Interviewer: Which surface does this minibinder cover on its target, a TatD family hydrolase from Pseudomonas?

The target sequence is: MLVDSHCHLDRLDLAQHDGSLDAALNAARGRGVGHFLCIGVSADNASAVKALAERYADVDCSVGIHPLDVKPGEMPPLDWLLKELDHPRVVAIGETGLDYHYEPEAAELQQASFRLHLEAASVTGKPVIIHTRGARRYIEPSA

The starting binder is: MDYLAVIVIDEDGKEMYGVAYYDAESGEIVPNEGENYVLIKSKEVAEDVKRIFEEVFGKEFSFELTSFYDEEEDTIIYKIPIRKKQ

The predicted pose of the binder on its target:
């Protein structure tokens, strides 16, 4: 069984599927995808990823603010994040992290947001999905 | 296989996972069975991730920032191991 563990279903270009999310998901299921994890990236899309997870039994989601989506003066409070995470289909906190490659001038803002998400993890015990720009995923054999 | 860098914290803040994937059958984040590292090309980013993690969860979580030279990319890669403290 294949798993799509990092997808943005709320942002799909549906032109190749006649404008239908159902058709796009069915095409992926036809290729053997058995479950989807829809990744939240902003305060604006939190309700959308939750709605997708509620609509489809094989979709779960995360809630978080991507480091490149953090806006000056518009950091949500911890209470907002904790409320959004209080949902059975929100299985992870993220996407969050640090990206100094594209927005190096926003480092302090990104750090404040990353801290906020880690504080939410400390309270909820939910796993955190961390974005690190330019890093290769590298898994060494056990030594 | 596409991996997500995942930090999993239990109720007591004592267990961590590095690189993992979502297991659709159980609905859980599953650790990769190899060594678990967050790999970062920027030393500044790596140091800030380590610092902020320690500030939130405390220094009792044991990890070190290490690095290696990646010959294919001609660059230094920094590693943050995510593991349960013994």
């Amino acid at each position: 069984m294949l798993v799509d563990s990092h997808c943005h279903l709320d942002r799909l270009d549906l032109a190749q599927h006649d404008g239908s999310l159902d058709a796009a998901l069915n095409a992926a299921r036809g290729r053997g995808v058995g479950h989807f994890l829809c990744i939240g990236v902003s305060a604006d899309n939190a309700s959308a990823v939750k709605a997708l997870a509620e609509r489809y039994a094989d979709v779960d989601c995360s809630v978080g603010i991507h480091p490149l989506d953090v806006k000056p003066g518009e950091m949500p409070p911890l209470d907002w994040l904790l409320k959004e995470l209080d949902h059975p289909r929100v299985v992870a906190i993220g996407e969050t992290g640090l990206d100094y490659h594209y927005e190096p001038e926003a480092a302090e803002l990104q750090q404040a947001s990353f801290r906020l998400h880690l504080e939410a993890a400390s309270v909820t015990g939910k796993p955190v999905i961390i974005h690190t720009r330019g890093a290769r995923r590298y898994i060494e054999p056990s030594a | 296989m596409d991996y997500l860098a995942v930090i999993v914290i239990d109720e007591d803040g004592k267990e961590m996972y590095g690189v993992a994937y979502y297991d659709a059958e159980s609905g859980e984040i599953v650790p990769n069975e190899g060594e678990n590292y967050v790999l970062i090309k920027s030393k500044e980013v790596a140091e800030d991730v380590k610092r902020i993690f320690e500030e939130v969860f405390g220094k009792e979580f044991s990890f070190e920032l290490t690095s290696f030279y990646d010959e294919e990319e001609d660059t230094i890669i920094y590693k943050i191991p995510i593991r349960k403290k013994q």

Designer: The binder's first strand pairs with the target strand around Val128 and Ile130. Its helix covers the target's hydrophobic Leu98, Phe114 and Leu118, bordered by polar Tyr100, Gln111 and Arg115, while binder Tyr22 lies near target His35. All structures and outcomes here are computed, not measured.

Interviewer: Does V45R make it a weaker binder?

Designer: No, a stronger one in the prediction, and it becomes the parent sequence. Val45, in the binder's helix, rests against target Leu98 and Tyr100. Arginine keeps both contacts and reaches Leu98's backbone with a hydrogen bond. That may help, though the pose and strand pairing also shift.

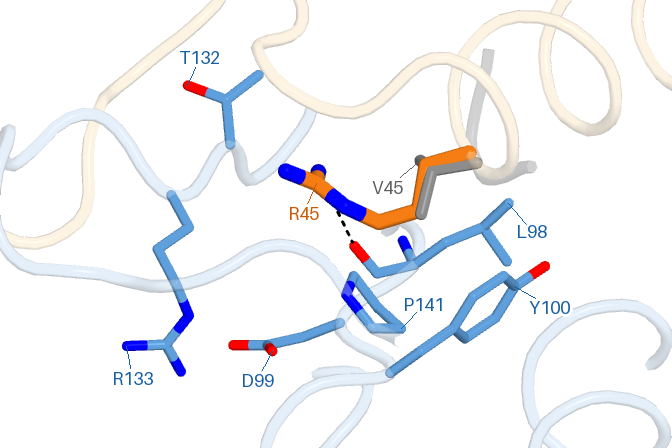
V45R near target Leu98 and Tyr100, with the old side chain gray, the new one orange and target residues blue. The close-ups each come from a single predicted structure, whose polar contacts are dashed; the text goes by what most predictions agree on, which may be fewer bonds.

Interviewer: How does I7F stack up against the parent sequence?

Designer: Roughly level in predicted binding, so it is not kept. Binder Ile7 makes backbone hydrogen bonds to target Val128 and Ile130. In a shifted pose, phenylalanine retains the Val128 bond and leans on that residue instead of Ile129.

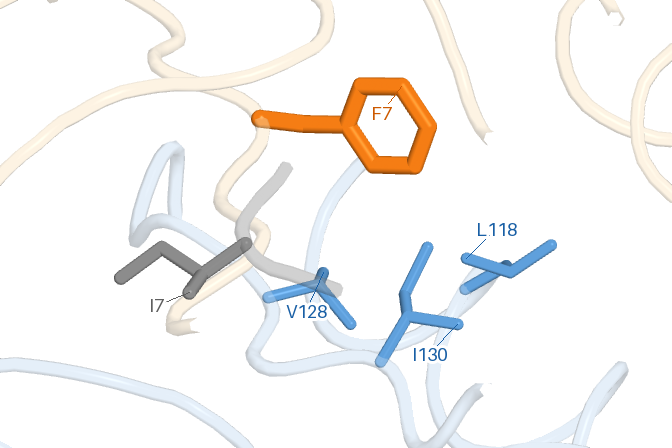
I7F near target Val128 and Ile130, with the old binder laid onto the new pose.

Interviewer: Is binding increased, decreased or unchanged by E11Q?

Designer: Essentially unchanged, as modelled. The binder's loop residue Glu11 has a backbone hydrogen bond to target Thr132. With glutamine the pose moves and the residue meets Gly125 instead, suggesting that the strand can settle in different ways.

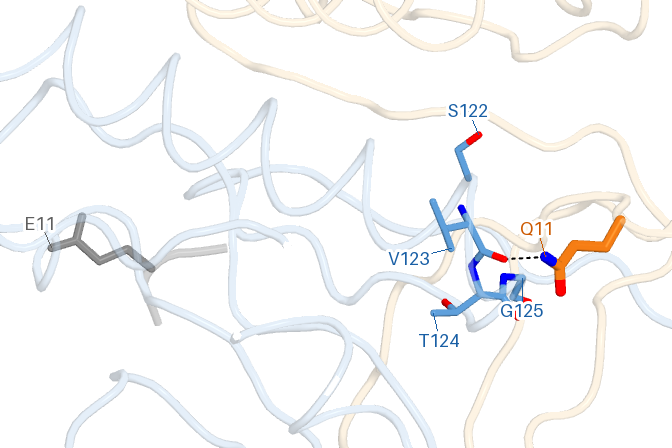
E11Q near target Thr124 and Gly125, with the old binder laid onto the new pose.

Interviewer: How would you rate E11D/Y22F?

Designer: Most likely neutral for predicted binding. Binder Asp11 trades the Thr132 bond for a salt bridge with target Arg133, but approaches the like-charged Asp99. On the binder's third strand, Phe22 loses tyrosine's hydrogen bond to target Asp60 and nestles against His35, Phe36 and Leu37. Gains and losses may cancel.

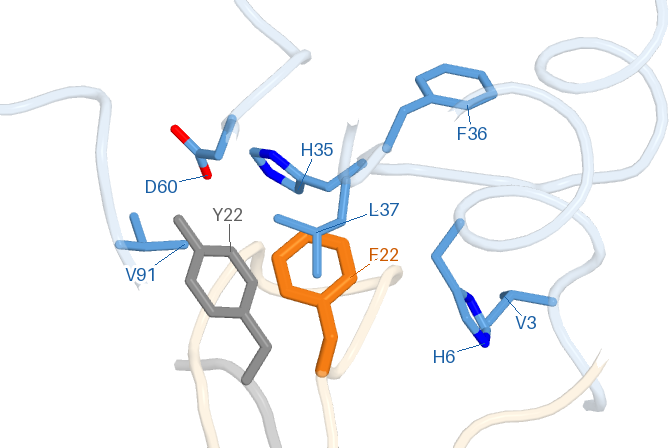
Y22F among target His35, Phe36, Leu37 and Asp60.

Interviewer: Would a D48E/F53M variant lose grip on the target?

Designer: Yes, its grip is expected to loosen. In the binder's helix, Asp48 hydrogen-bonds to target Tyr100 and Gln111, while the longer glutamate keeps only the Tyr100 bond. Binder Phe53 fits against target Phe114, Leu118 and Ile130, whereas methionine just grazes the first two. Either loss could be responsible.

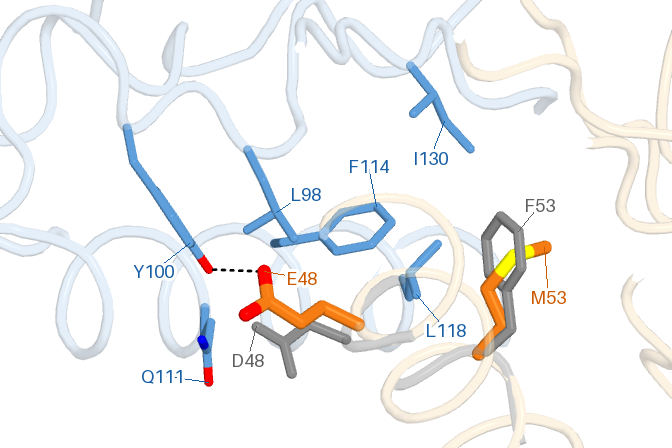
D48E/F53M with target Tyr100, Gln111, Phe114 and Leu118.

Interviewer: Is G13H/I52T likely to hurt the interaction?

Designer: Yes, the prediction is far worse, with no reliable placement of the binder. Its loop residue Gly13 only brushes target His6, but its helix residue Ile52 sits against Gln111, Phe114 and Arg115. A smaller, polar threonine might fill that space poorly, though the histidine could also contribute.

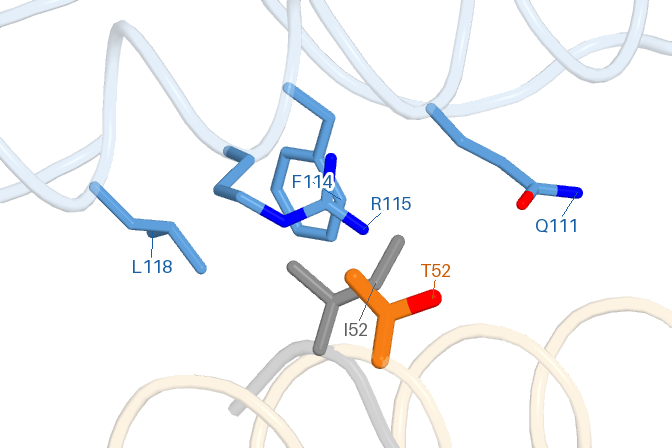
I52T near target Gln111, Phe114 and Arg115, with the variant laid onto the earlier design's pose.

Interviewer: Does M1Q weaken binding?

Designer: No, predicted binding stays about the same. The binder's terminal Met1 skims target Ala121, Ser122 and Gly125, and glutamine finds no lasting partner. The pose shifts, but there was apparently little to lose here.

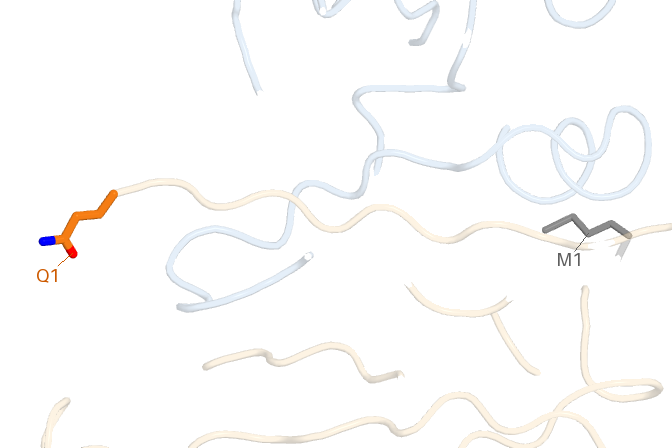
M1Q, with the old binder laid onto the new pose and no target residue close enough to draw.

Interviewer: Where does Y22W/V49I stand against the parent sequence?

Designer: About level, by the prediction. Binder Trp22 gives up the bond to target Asp60 and spreads across Ser5, His35, Phe36 and Leu37. In the binder's helix, Ile49 touches target Leu98 and Phe114 just as valine does. The extra bulk seems tolerated.

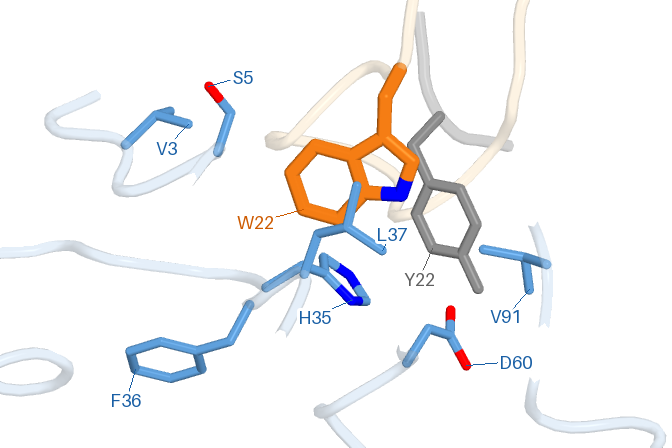
Y22W beside target Ser5, His35, Phe36 and Leu37.

Interviewer: How would you classify the effect of D48L/E73S?

Designer: Predicted binding is sharply decreased, and no dependable pose emerges. Leucine's side chain cannot make the hydrogen bonds that binder Asp48 forms with target Tyr100 and Gln111. Binder Glu73, in a loop, has only glancing contact with target Gly134 to Arg136, so I suspect position 48, without being able to separate them.

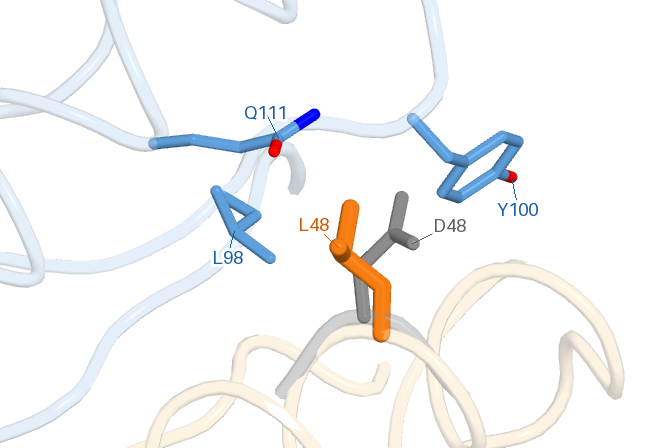
D48L near target Leu98, Tyr100 and Gln111.

Interviewer: What is your rating of I52Y?

Designer: Most likely very harmful, since the predicted complex becomes uncertain. This substitution comes alone, so binder position 52 is itself sensitive. Isoleucine's spot against target Gln111, Phe114 and Arg115 probably cannot accommodate a long aromatic side chain.

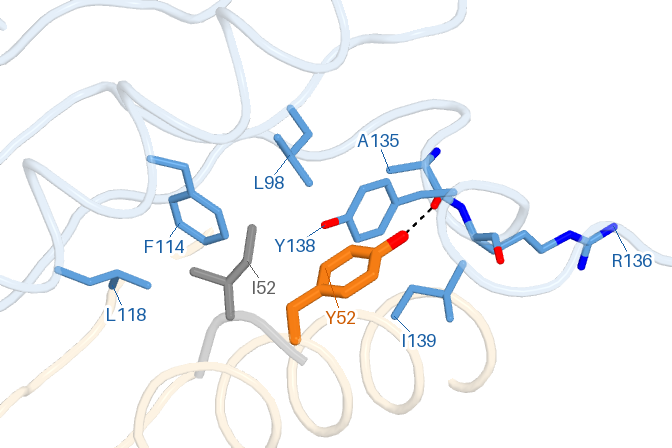
I52Y with target Leu98, Phe114, Leu118 and Tyr138.

Interviewer: Would G13S/R45V loosen the binder's grip?

Designer: No, the modelled grip tightens, and this becomes the parent sequence. Binder Val45 loses arginine's bond to target Leu98 but touches Leu98, Tyr100 and Thr132 in a shifted pose. Binder Ser13 has no consistent target contact. Yet this design differs from the start only by G13S, so serine appears useful in a way its contacts don't explain.

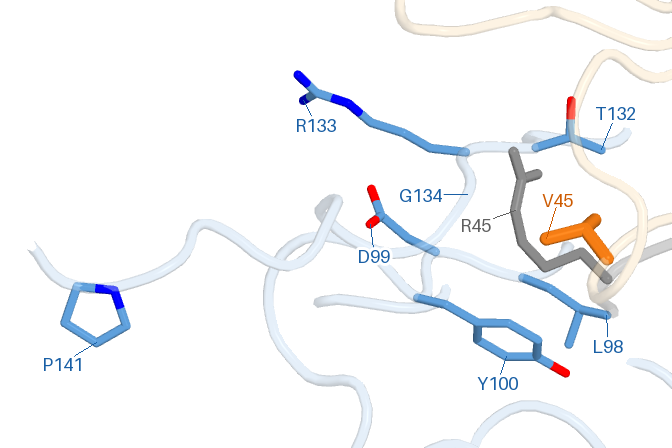
R45V among target Leu98, Tyr100 and Thr132.

Interviewer: Should E55H be expected to hurt?

Designer: Yes, predicted binding falls a long way. Glu55, on the binder's helix, forms a salt bridge with target Arg115. Histidine still touches that arginine but lacks the negative charge, and the pose moves. The charge pair appears to anchor this end of the helix.

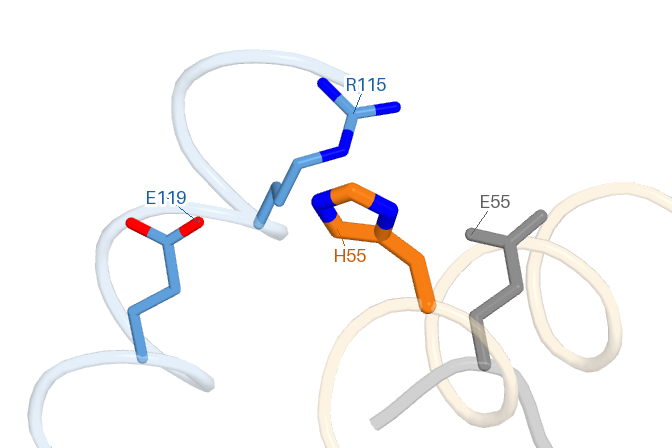
E55H beside target Arg115 and Glu119.

Interviewer: Does I9G/V45L give a weaker binder?

Designer: Yes, weaker in the model. Ile9, on the binder's first strand, touches target Ile129 and makes backbone hydrogen bonds to Ile130 and Thr132. Flexible glycine holds none of these. Binder Leu45 keeps valine's contacts and adds target Arg133 and Gly134, so the loosened strand is the likelier cause.

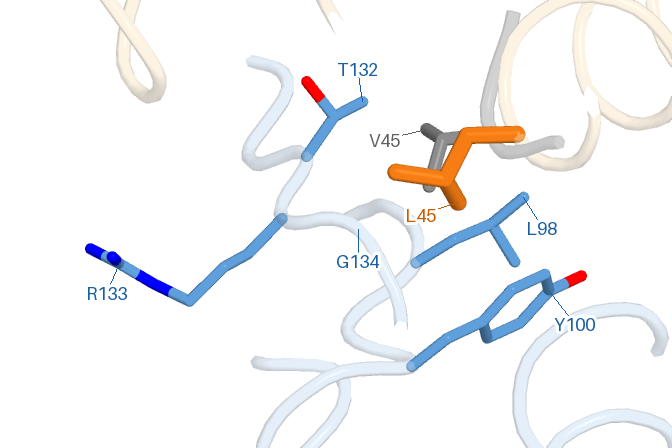
V45L with target Leu98, Tyr100, Thr132, Arg133 and Gly134.

Interviewer: How does S26D/V45F compare with the parent sequence?

Designer: Far behind it in predicted binding. Binder Phe45 retains target Tyr100 but loses Leu98 and Thr132. Flexible arginine and leucine both keep Leu98, so the rigid ring may be the difficulty, more than size. Asp26, in a binder loop, also loses serine's faint contact with target His35 and may share the blame.

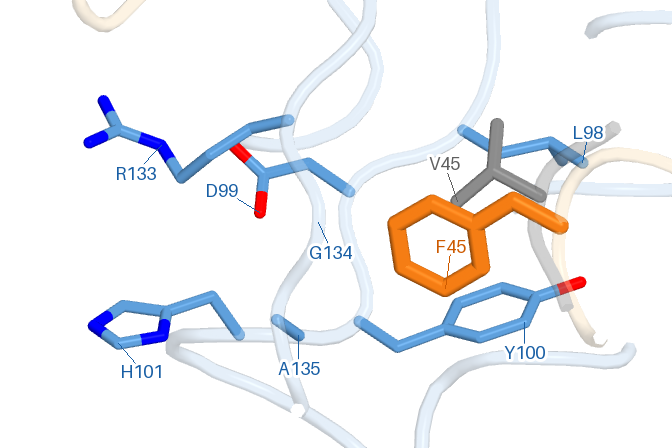
V45F near target Leu98, Tyr100 and Arg133.

Interviewer: Which way does M16S/S26T move binding?

Designer: Downward, the prediction says. Met16, on the binder's second strand, lies against target His6, which the short serine scarcely reaches. Binder Thr26 has no regular contact, and the pose shifts. Lost methionine packing is a plausible cause, but it is not isolated.

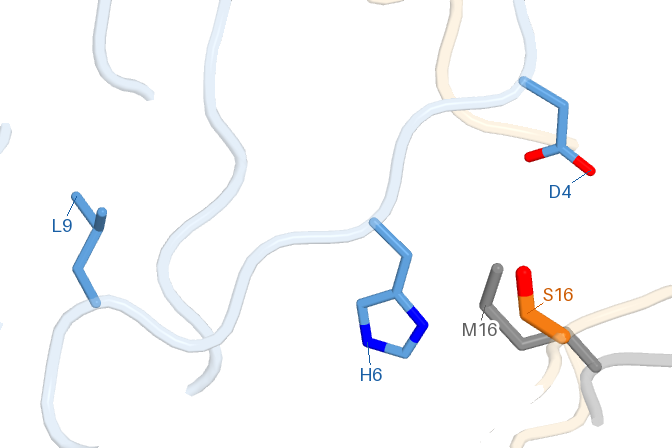
M16S near target Asp4, His6 and Leu9.

Interviewer: How do you rate Y22L/D23M?

Designer: Most likely harmful to predicted binding. Binder Tyr22 touches target His35, Phe36 and Leu37 and hydrogen-bonds to Asp60 and Phe36's backbone. Leucine keeps none of this as the pose changes. Neither residue at binder position 23 engages the target steadily, which points tentatively to the missing ring.

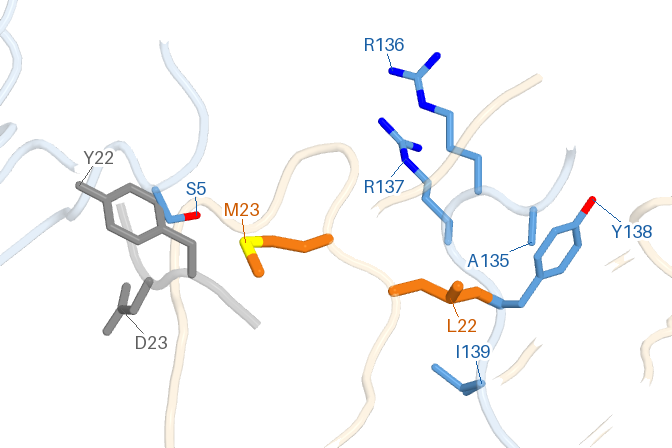
Y22L/D23M with target Ser5 and Ala135 to Ile139, the old binder laid onto the new pose.

Interviewer: Would V19S/Y22F cost the binder grip?

Designer: No, its predicted grip tightens, and both substitutions are kept. Binder Phe22 sheds tyrosine's hydrogen bonds, retains target His35, Phe36 and Leu37, and adds Ser5. Binder Ile29 also gains target Val91. Binder loop position 19 has no stable contact before or after, but Y22F was neutral alongside E11D, so neither substitution gets sole credit.

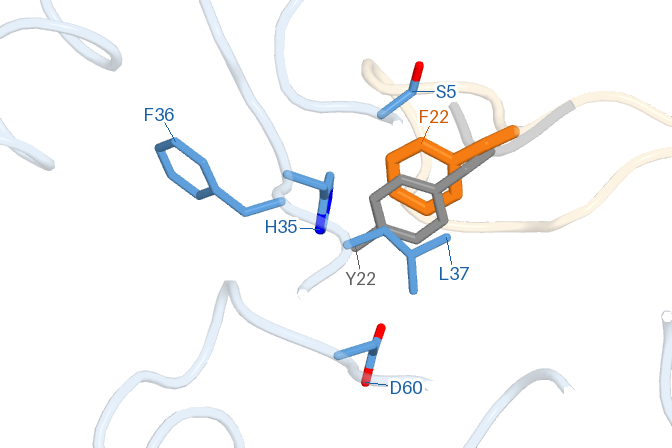
Y22F against target Ser5, His35, Phe36 and Leu37.

Interviewer: Which design is best overall?

Designer: That one, carrying G13S/V19S/Y22F. It is predicted to bind far better than the start, with a confidently modelled interface.

Its sequence is: MDYLAVIVIDEDSKEMYGSAYFDAESGEIVPNEGENYVLIKSKEVAEDVKRIFEEVFGKEFSFELTSFYDEEEDTIIYKIPIRKKQ

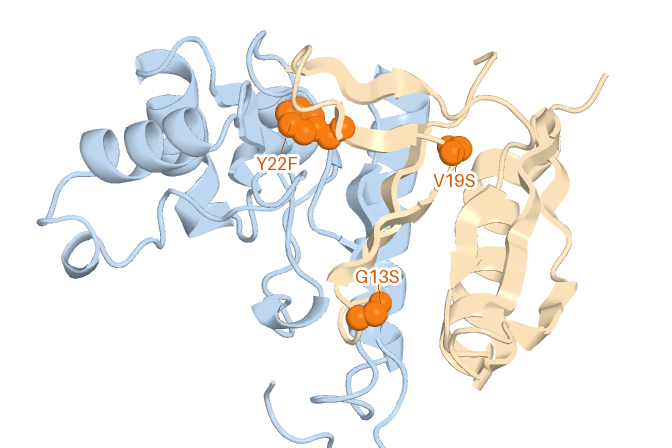
The final complex, with the target pale blue, the binder pale orange and side chains that differ from the start as orange spheres.

Interviewer: What does this target want from a binder?

Designer: The predictions favor a strand, here binder residues 5 to 11, that pairs its backbone with target Val128, Ile130 and Thr132. Beside it, they favor a helix that places compact Ile52, Phe53, Val56 and Phe57 over the patch around target Phe114 and Leu118. The polar rim suits short, acidic Asp48 for target Tyr100 and Gln111, and negatively charged Glu55 for Arg115.

Binder position 22 seems to need an aromatic ring against target His35 to Leu37, with the hydroxyl optional. Position 45 accepts valine or arginine, and the best design has serines at 13 and 19 and methionine at 16.

The clearest things to avoid are tyrosine at binder position 52 and histidine at 55. Paired substitutions also caution against glycine at 9, leucine at 22, phenylalanine at 45, and replacing Met16, Asp48 or Phe53.